A nanobody interface with a HicA family toxin

The surface covered by this nanobody centered on the end of a helix and the loop that follows it, near the C terminus of a bacterial HicA family toxin from a type II toxin-antitoxin system. All structures and binding outcomes described here came from computation, and none was measured.

Target sequence: MTRKAKLYAKARVNPRGLRFAEFVALVKAFGFAFDHQTGSHRIHKHATIGRIVNVQPASDGKAKAVQVRAFLAIIERYGLSLEDEG

Starting nanobody: QVQLVESGGGLVQAGGSLRLSCGASGTISNIYYMGWYRQASGKQRELVASILSSGSTNYADSVKGRFTISRDNAKNTVYLQMNSLKPEDTAVYYCKASERSGYGTYPYWGQGTQVTVSS

Predicted starting complex, target first:
Amino acid sequence: MTRKAKLYAKARVNPRGLRFAEFVALVKAFGFAFDHQTGSHRIHKHATIGRIVNVQPASDGKAKAVQVRAFLAIIERYGLSLEDEG
Amino acid sequence: QVQLVESGGGLVQAGGSLRLSCGASGTISNIYYMGWYRQASGKQRELVASILSSGSTNYADSVKGRFTISRDNAKNTVYLQMNSLKPEDTAVYYCKASERSGYGTYPYWGQGTQVTVSS
Repeated sequence: MTRKAKLYAKARVNPRGLRFAEFVALVKAFGFAFDHQTGSHRIHKHATIGRIVNVQPASDGKAKAVQVRAFLAIIERYGLSLEDEG
Repeated sequence: QVQLVESGGGLVQAGGSLRLSCGASGTISNIYYMGWYRQASGKQRELVASILSSGSTNYADSVKGRFTISRDNAKNTVYLQMNSLKPEDTAVYYCKASERSGYGTYPYWGQGTQVTVSS
């Protein structure tokens, strides 16, 4: 199982346990690219599906669990896959 | 192994209609997502419409009200009804299906079918 696949599995099992840097890496692994930043809001966009994902650090250096869950819902809704799986 | 076969593309005048079909072959127990994408010459591939096995749909803003996606889960077939076609709809249309796997999702892509809309 690849590092990206392990991050995805970790996010699905425990969204609260994902470090901020891990969440950023996971978002990029599904084909989102950094678009712009407003304050703590780091906006990433997927050019093919036309959707954005907001990534912010929580006060403890982790990703915000609500944003991880929203991201996972987007992956499911649009049938997205890890970029380097094949 | 799943293979996707598209059909129904062609040349049509503006204002016309086409119906695209995409059938999935092979052992198919976990296909939850099917969708249509398009790529015009010199442009990035974009999502046109998608449908989940639940029946939930998504449409690009540029096709809302003109295109309708549907699927037949028993046949693992997805359809795209394209009405009121415009020259900007000209593109290669690709079918996609996503299968659930133990570690996420696995995508299958068709080879594409050309749609050309003349003015």

Residues were numbered sequentially along each chain, without an antibody numbering scheme. The nanobody's CDR loops gathered around target residues E76 to S81, while its framework residues Y37 and L47 met a second target loop at T48 and I49. Every replacement was made in the nanobody, and each mutant was compared with the baseline, the best design up to that point.

The first mutant was G102L, in CDR3, where the glycine only grazed the target's R12. Predicted binding was essentially unchanged, and the baseline stayed. The leucine formed a backbone hydrogen bond to R12, but its side chain apparently found nothing useful to cover.

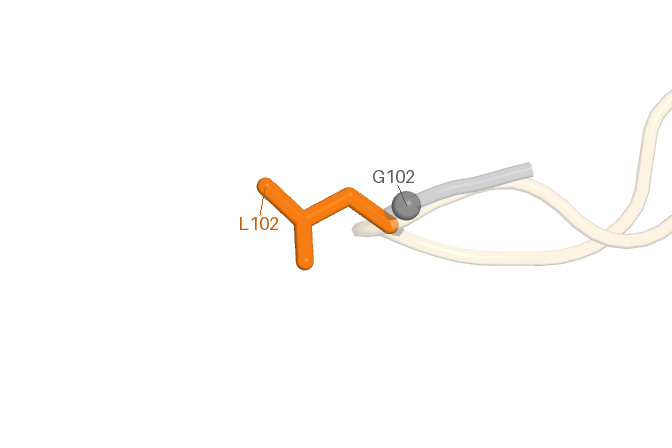
G102L, with no target residue near enough to draw; close-ups show old side chains in gray, new ones in orange and target residues in blue. Here and below, any dashes link polar atoms that lie close in one sampled model; a bond that most other predictions lack is treated as absent in the text.

G104F replaced another CDR3 glycine, which lay at the fringe of the target's Y8 and R12. This mutant was predicted to bind better and became the baseline. The phenylalanine settled against target residues A5, Y8 and L82, and the nanobody's Y103 gained a backbone hydrogen bond to R12. The ring probably helped by burying a nonpolar patch that glycine had left open.

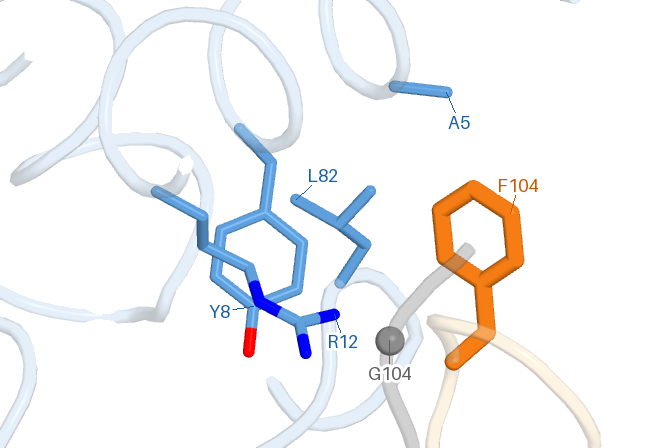
G104F with target residues A5, Y8, R12 and L82.

S98P removed a CDR3 serine that rested on the target's G79 and hydrogen-bonded to its backbone. The replacement was predicted to weaken binding greatly. Proline still touched G79 but lost the bond, while the nanobody's Y33 gained one to the backbone of Y78. Proline's ring restricts the main chain, and it may have strained the base of the loop.

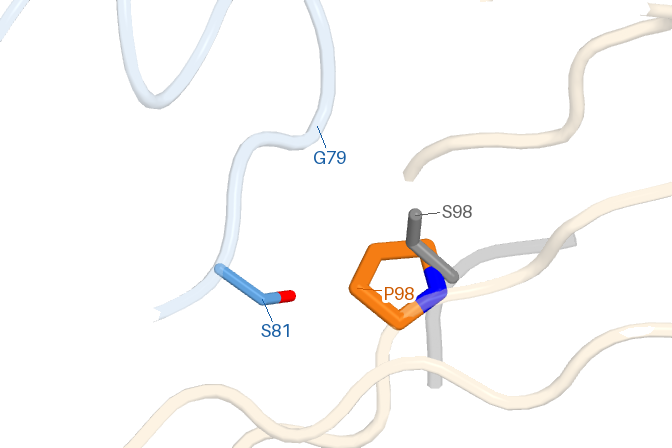
S98P with target residues G79 and S81.

In Y32H+P107A, the CDR1 tyrosine had lain against the target's E76 and G79, and the CDR3 proline against S81. The predicted effect was negative. Both smaller side chains barely reached their former partners, suggesting a looser fit, although the loss could not be divided between them.

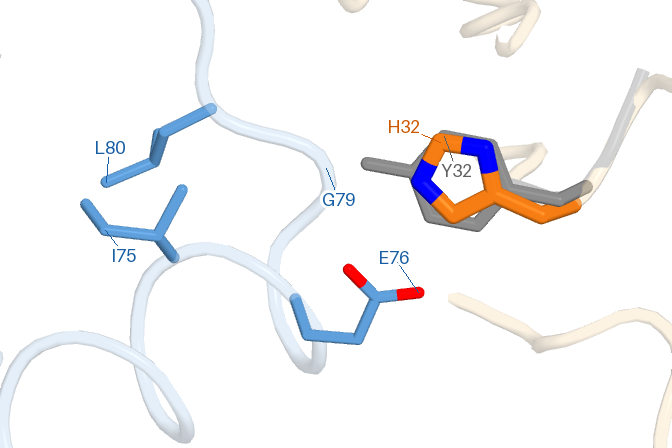
Y32H with target residues I75, E76, G79 and L80.

R100K exchanged the CDR3 arginine that formed a salt bridge with the target's E76. The mutant was predicted to bind about as well as the baseline and was not kept. Lysine preserved the bridge, so either long, positively charged side chain seemed to serve.

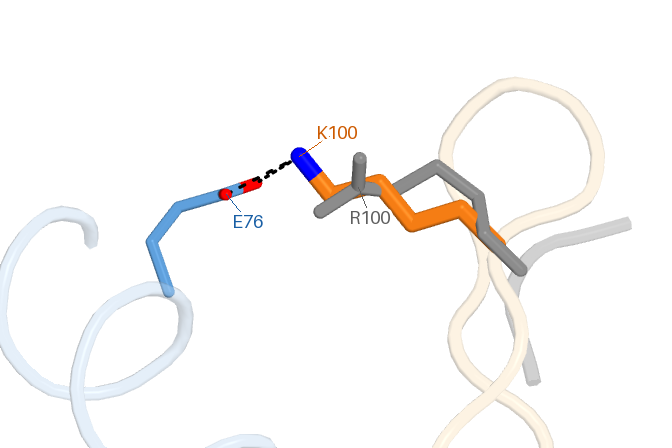
R100K with target residue E76.

N58T altered a CDR2 asparagine that hydrogen-bonded to the target's R77 and touched both R77 and Y78. The predicted effect was neutral, leaving the baseline in place. Threonine, also small and polar, retained the bond and the contact with Y78, which probably covered most of the asparagine's role.

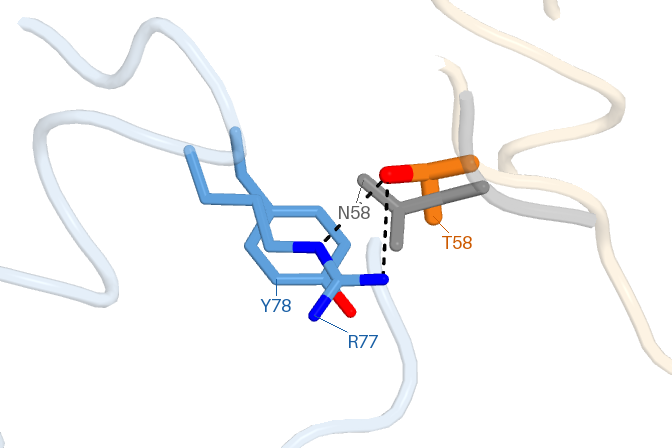
N58T with target residues R77 and Y78.

S98A+R100K changed both the serine bonded to the target's G79 and the arginine paired with E76. Predicted binding again hardly moved, and neither replacement was carried forward. Lysine held the salt bridge, alanine only brushed G79, and the nanobody's Y103 lost its backbone bond to R12. The serine hydroxyl thus appeared dispensable, so its loss alone was unlikely to explain the proline result.

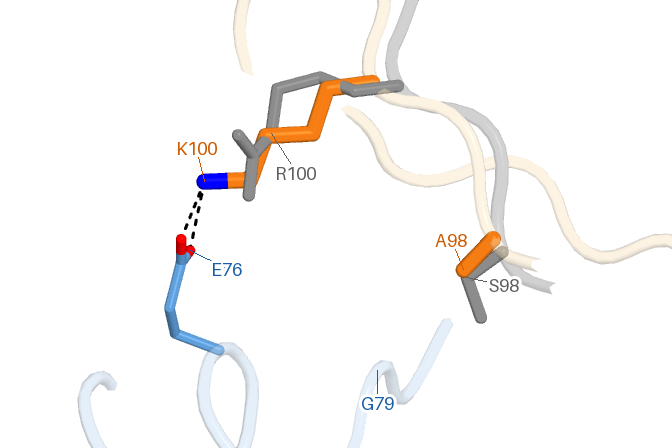
S98A+R100K with target residues E76 and G79.

N58D+Y103G combined a replacement of the asparagine beside the target's R77 and Y78 with removal of a CDR3 tyrosine that leaned on R12 and bonded to it through the backbone. The pair was predicted to strengthen binding and joined G104F in the baseline. Aspartate formed a salt bridge with the target's R51 and a hydrogen bond to Y78, while glycine kept the backbone bond to R12. Elsewhere in the nanobody, S50 and the T57 backbone bonded to R77, and T105 came to rest on L80. An acid suited this arginine-rich surface, but neither replacement was tested alone, so the credit belonged to the pair.

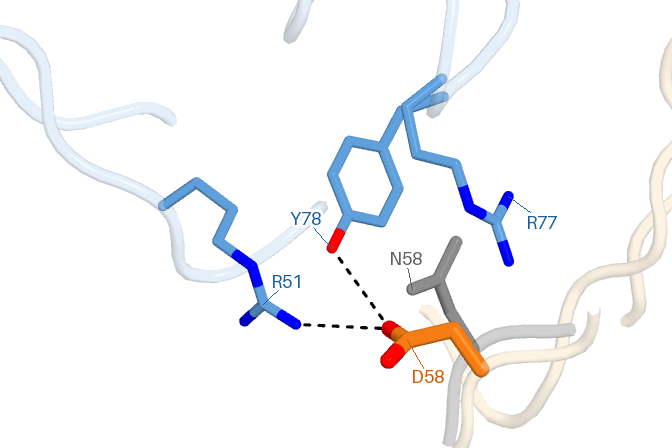
N58D with target residues R51, R77 and Y78.

S56G+S98T involved a CDR2 serine at the edge of the target's R77 and the CDR3 serine bonded to G79. The mutant was predicted to bind worse. Glycine remained peripheral and threonine kept the G79 bond, but the nanobody's S50 and D58 lost their hydrogen bonds to R77 and Y78. Its T105 traded contact with the target's L80 for hydrogen bonds to the L80 backbone and S81. Either replacement could have unsettled the CDR2 network.

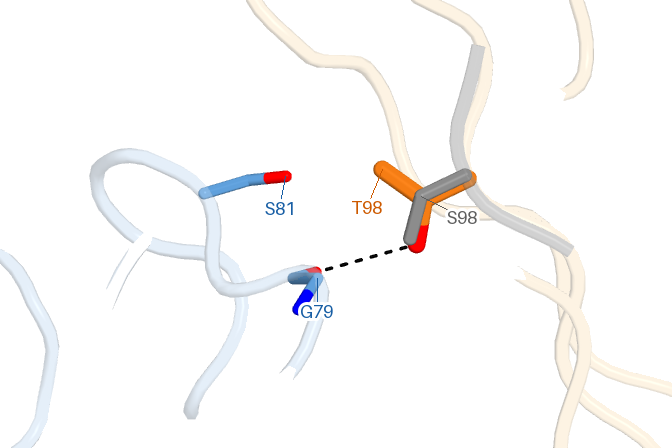
S98T with target residues G79 and S81.

In N30G+T105P, the CDR1 asparagine had no lasting partner, and the CDR3 threonine had rested on the target's L80. The predicted effect was strongly negative. Glycine made no lasting contact either. Proline touched target residues Y8, L80 and S81, but the neighboring F104 came away from L82, hinting at a distorted loop.

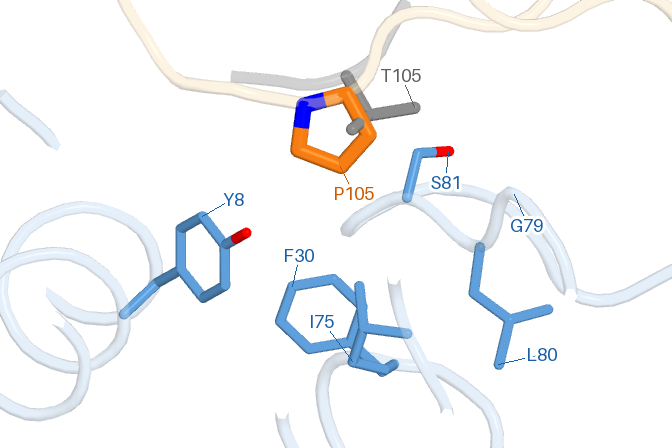
T105P with target residues Y8, F30, I75, G79, L80 and S81.

T105P was then made alone, again replacing the threonine on the target's L80. It too was predicted to bind far worse, so N30G was not needed for a large loss. This time proline had no consistent target contact. Since the outcome was similar whether or not it touched the target, the likelier cause was its constraint on the CDR3 backbone.

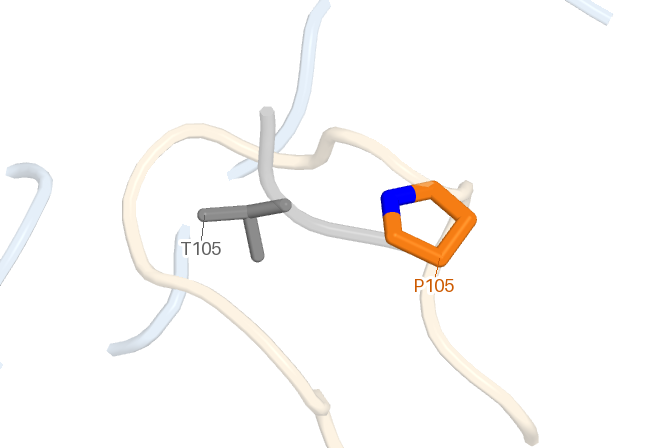
T105P, with the old binder laid onto the new pose and no target residue near enough to draw.

S98T+P107S replaced the serine bonded to the target's G79 and the proline lying against S81. Together they were predicted to weaken binding. Both new residues hydrogen-bonded to the G79 backbone, and S107 also bonded to S81. However, the nanobody's Y32 left G79, and S50 and D58 lost their hydrogen bonds to R77 and Y78. The new bonds apparently did not repay those losses.

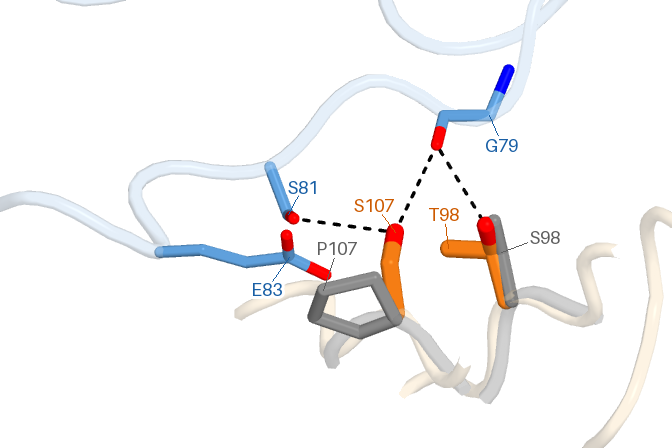
S98T+P107S with target residues G79, S81 and E83.

R100Y+P107S changed the same proline together with the arginine bridged to the target's E76. This mutant was predicted to bind much worse. Tyrosine scarcely met E76, while serine bonded to G79, S81 and D84. The nanobody's K96 gained a salt bridge to D84, T105 a bond to Y8 and Y106 a contact with E83, but the Y32 contact with G79 and the S50 and D58 hydrogen bonds disappeared. Losing the charge opposite E76 plausibly contributed.

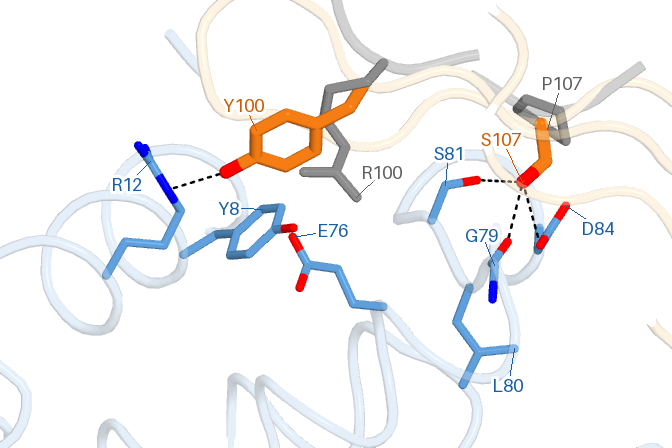
R100Y+P107S with target residues Y8, R12, E76, G79, L80, S81 and D84.

G102D+P107S paired a CDR3 glycine that had no regular target contact with the proline on the target's S81. The predicted effect was negative. Aspartate found no partner, and serine bonded to G79 and D84. Among other shifts, the nanobody's K96 bridged to D84, but R100 lost its bridge to E76, F104 left L82 and Y32 left G79. CDR3 seemed to have exchanged established contacts for less useful ones.

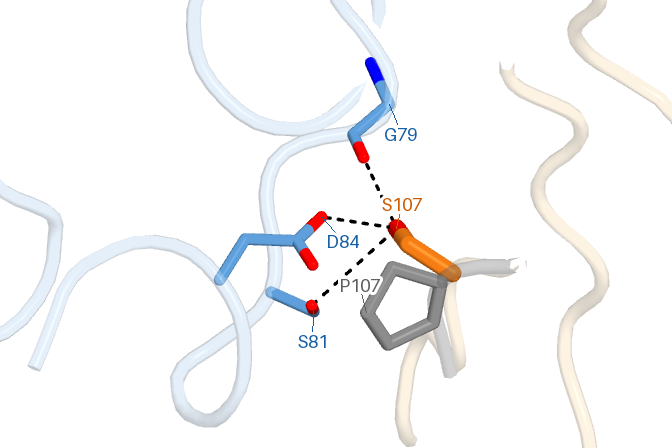
P107S with target residues G79, S81 and D84.

Y32R+Y33L replaced adjacent CDR1 tyrosines that together covered the target from E76 to G79. The change was predicted to weaken binding severely. No reliable bound arrangement emerged, so new contacts could not be assigned. The broad aromatic rings may have been needed to seat the nanobody on the helix end, though their separate roles remained unresolved.

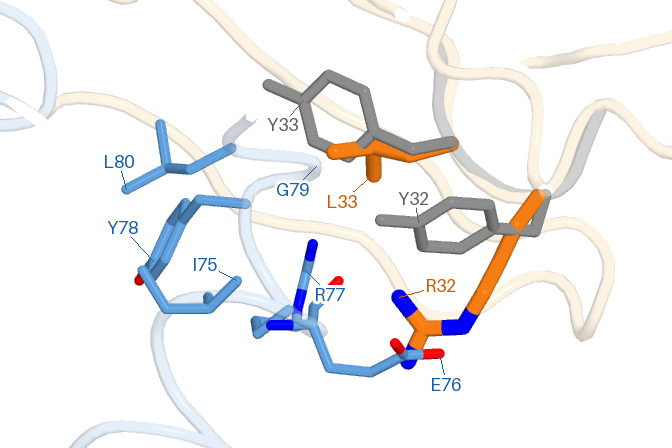
Y32R+Y33L laid onto the earlier design's pose, with target residues I75 through L80.

P107S was next made by itself, removing only the proline against the target's S81. The mutant was predicted to bind worse. Serine bonded to the G79 backbone, while the nanobody's Y32 left G79 and bonded to the E76 backbone. Y32 lost that contact in every mutant containing P107S, suggesting that the proline helped keep the loops seated. The milder loss here also implicated R100Y in the larger one seen with R100Y+P107S.

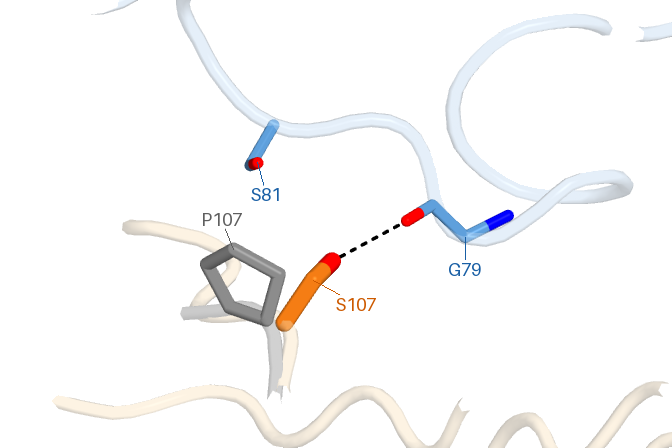
P107S with target residues G79 and S81.

S50Y replaced the CDR2 serine that hydrogen-bonded to the target's R77. The predicted effect was large and negative, and the complex could not be modelled with confidence. A tyrosine was probably too bulky for the space beside R77 and Y78, although no dependable structure confirmed this.

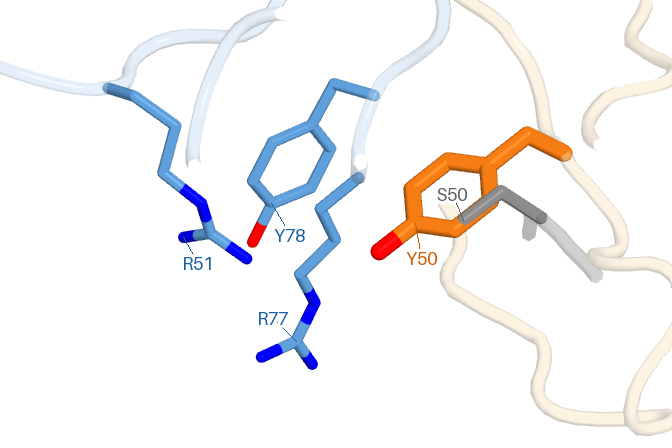
S50Y with target residues R51, R77 and Y78.

K96P+S98I replaced a CDR3 lysine and serine that both hydrogen-bonded to the backbone of the target's G79. The mutant was predicted to bind far worse. The nanobody shifted, leaving proline at the margin of the target's T48 and isoleucine against T48 and L80. Its Y33 and Y37 found new contacts along the T48 loop, but Y32 left E76, Y33 left G79, and L47 lost its backbone bond to T48. Neither new side chain could donate a hydrogen bond, which may have released the grip on G79.

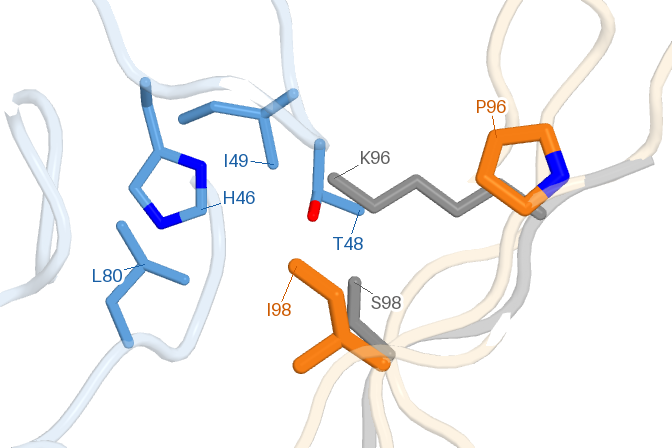
K96P+S98I, with the old binder laid onto the new pose and target residues H46, T48, I49 and L80.

L52N changed a CDR2 leucine that lay against the target's R77. It was predicted to weaken binding sharply. Asparagine made no persistent contact, the nanobody's S50 lost its bond to R77, and D58 gave up its bridge to R51 and bond to Y78 to pair with R77. Leucine had probably held R77 in place through the nonpolar stem of the arginine side chain.

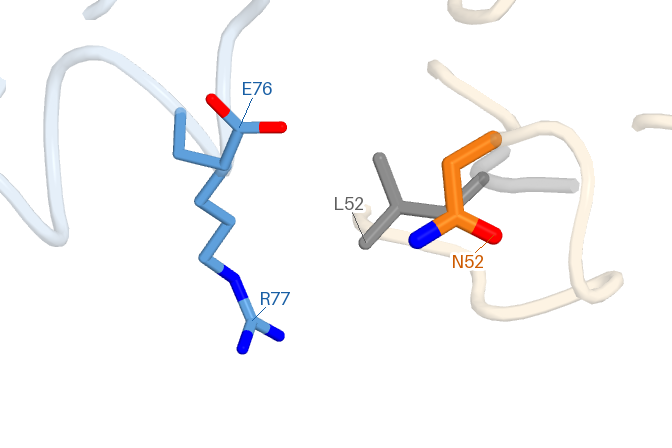
L52N with target residues E76 and R77.

The best design overall was therefore N58D+Y103G+G104F. It was predicted to bind far better than the starting nanobody, and its interface was modelled with confidence.

Final nanobody: QVQLVESGGGLVQAGGSLRLSCGASGTISNIYYMGWYRQASGKQRELVASILSSGSTDYADSVKGRFTISRDNAKNTVYLQMNSLKPEDTAVYYCKASERSGGFTYPYWGQGTQVTVSS

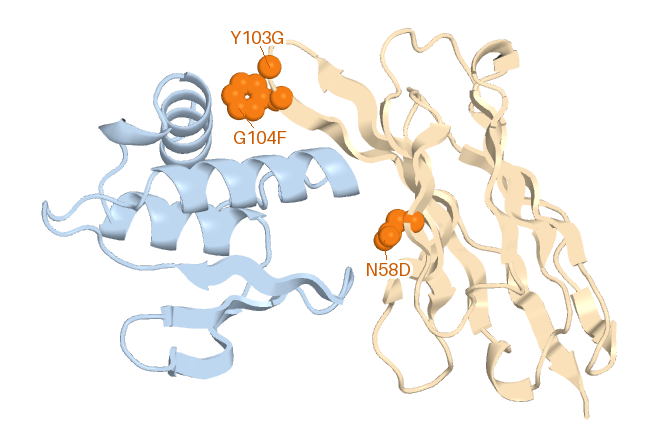
The final complex, with the target in pale blue, the nanobody in pale orange and side chains that differ from the start as orange spheres.

The predictions favored a binder that enclosed the target from E76 to S81, with aromatic rings at nanobody positions 32 and 33, a lysine at 96 bonded to the G79 backbone, and a small serine or alanine at 98. Around the target's R77, Y78 and R51, they favored a small polar residue at 50, a nonpolar leucine at 52 and, alongside glycine at 103, an aspartate at 58. The target's E76 was suited by arginine or lysine at 100, and its A5, Y8 and L82 patch by phenylalanine at 104. Threonine at 105 and proline at 107 covered L80 and S81, while the unchanged framework residues Y37 and L47 held the T48 loop.

The predictions disfavored proline at 98 or 105, bulk at 50, a short polar side chain at 52, serine at 107, and loss of the CDR1 tyrosine pair or, probably, the positive charge at 100. New hydrogen bonds at the rim did not improve predicted binding when they came at the expense of these central contacts.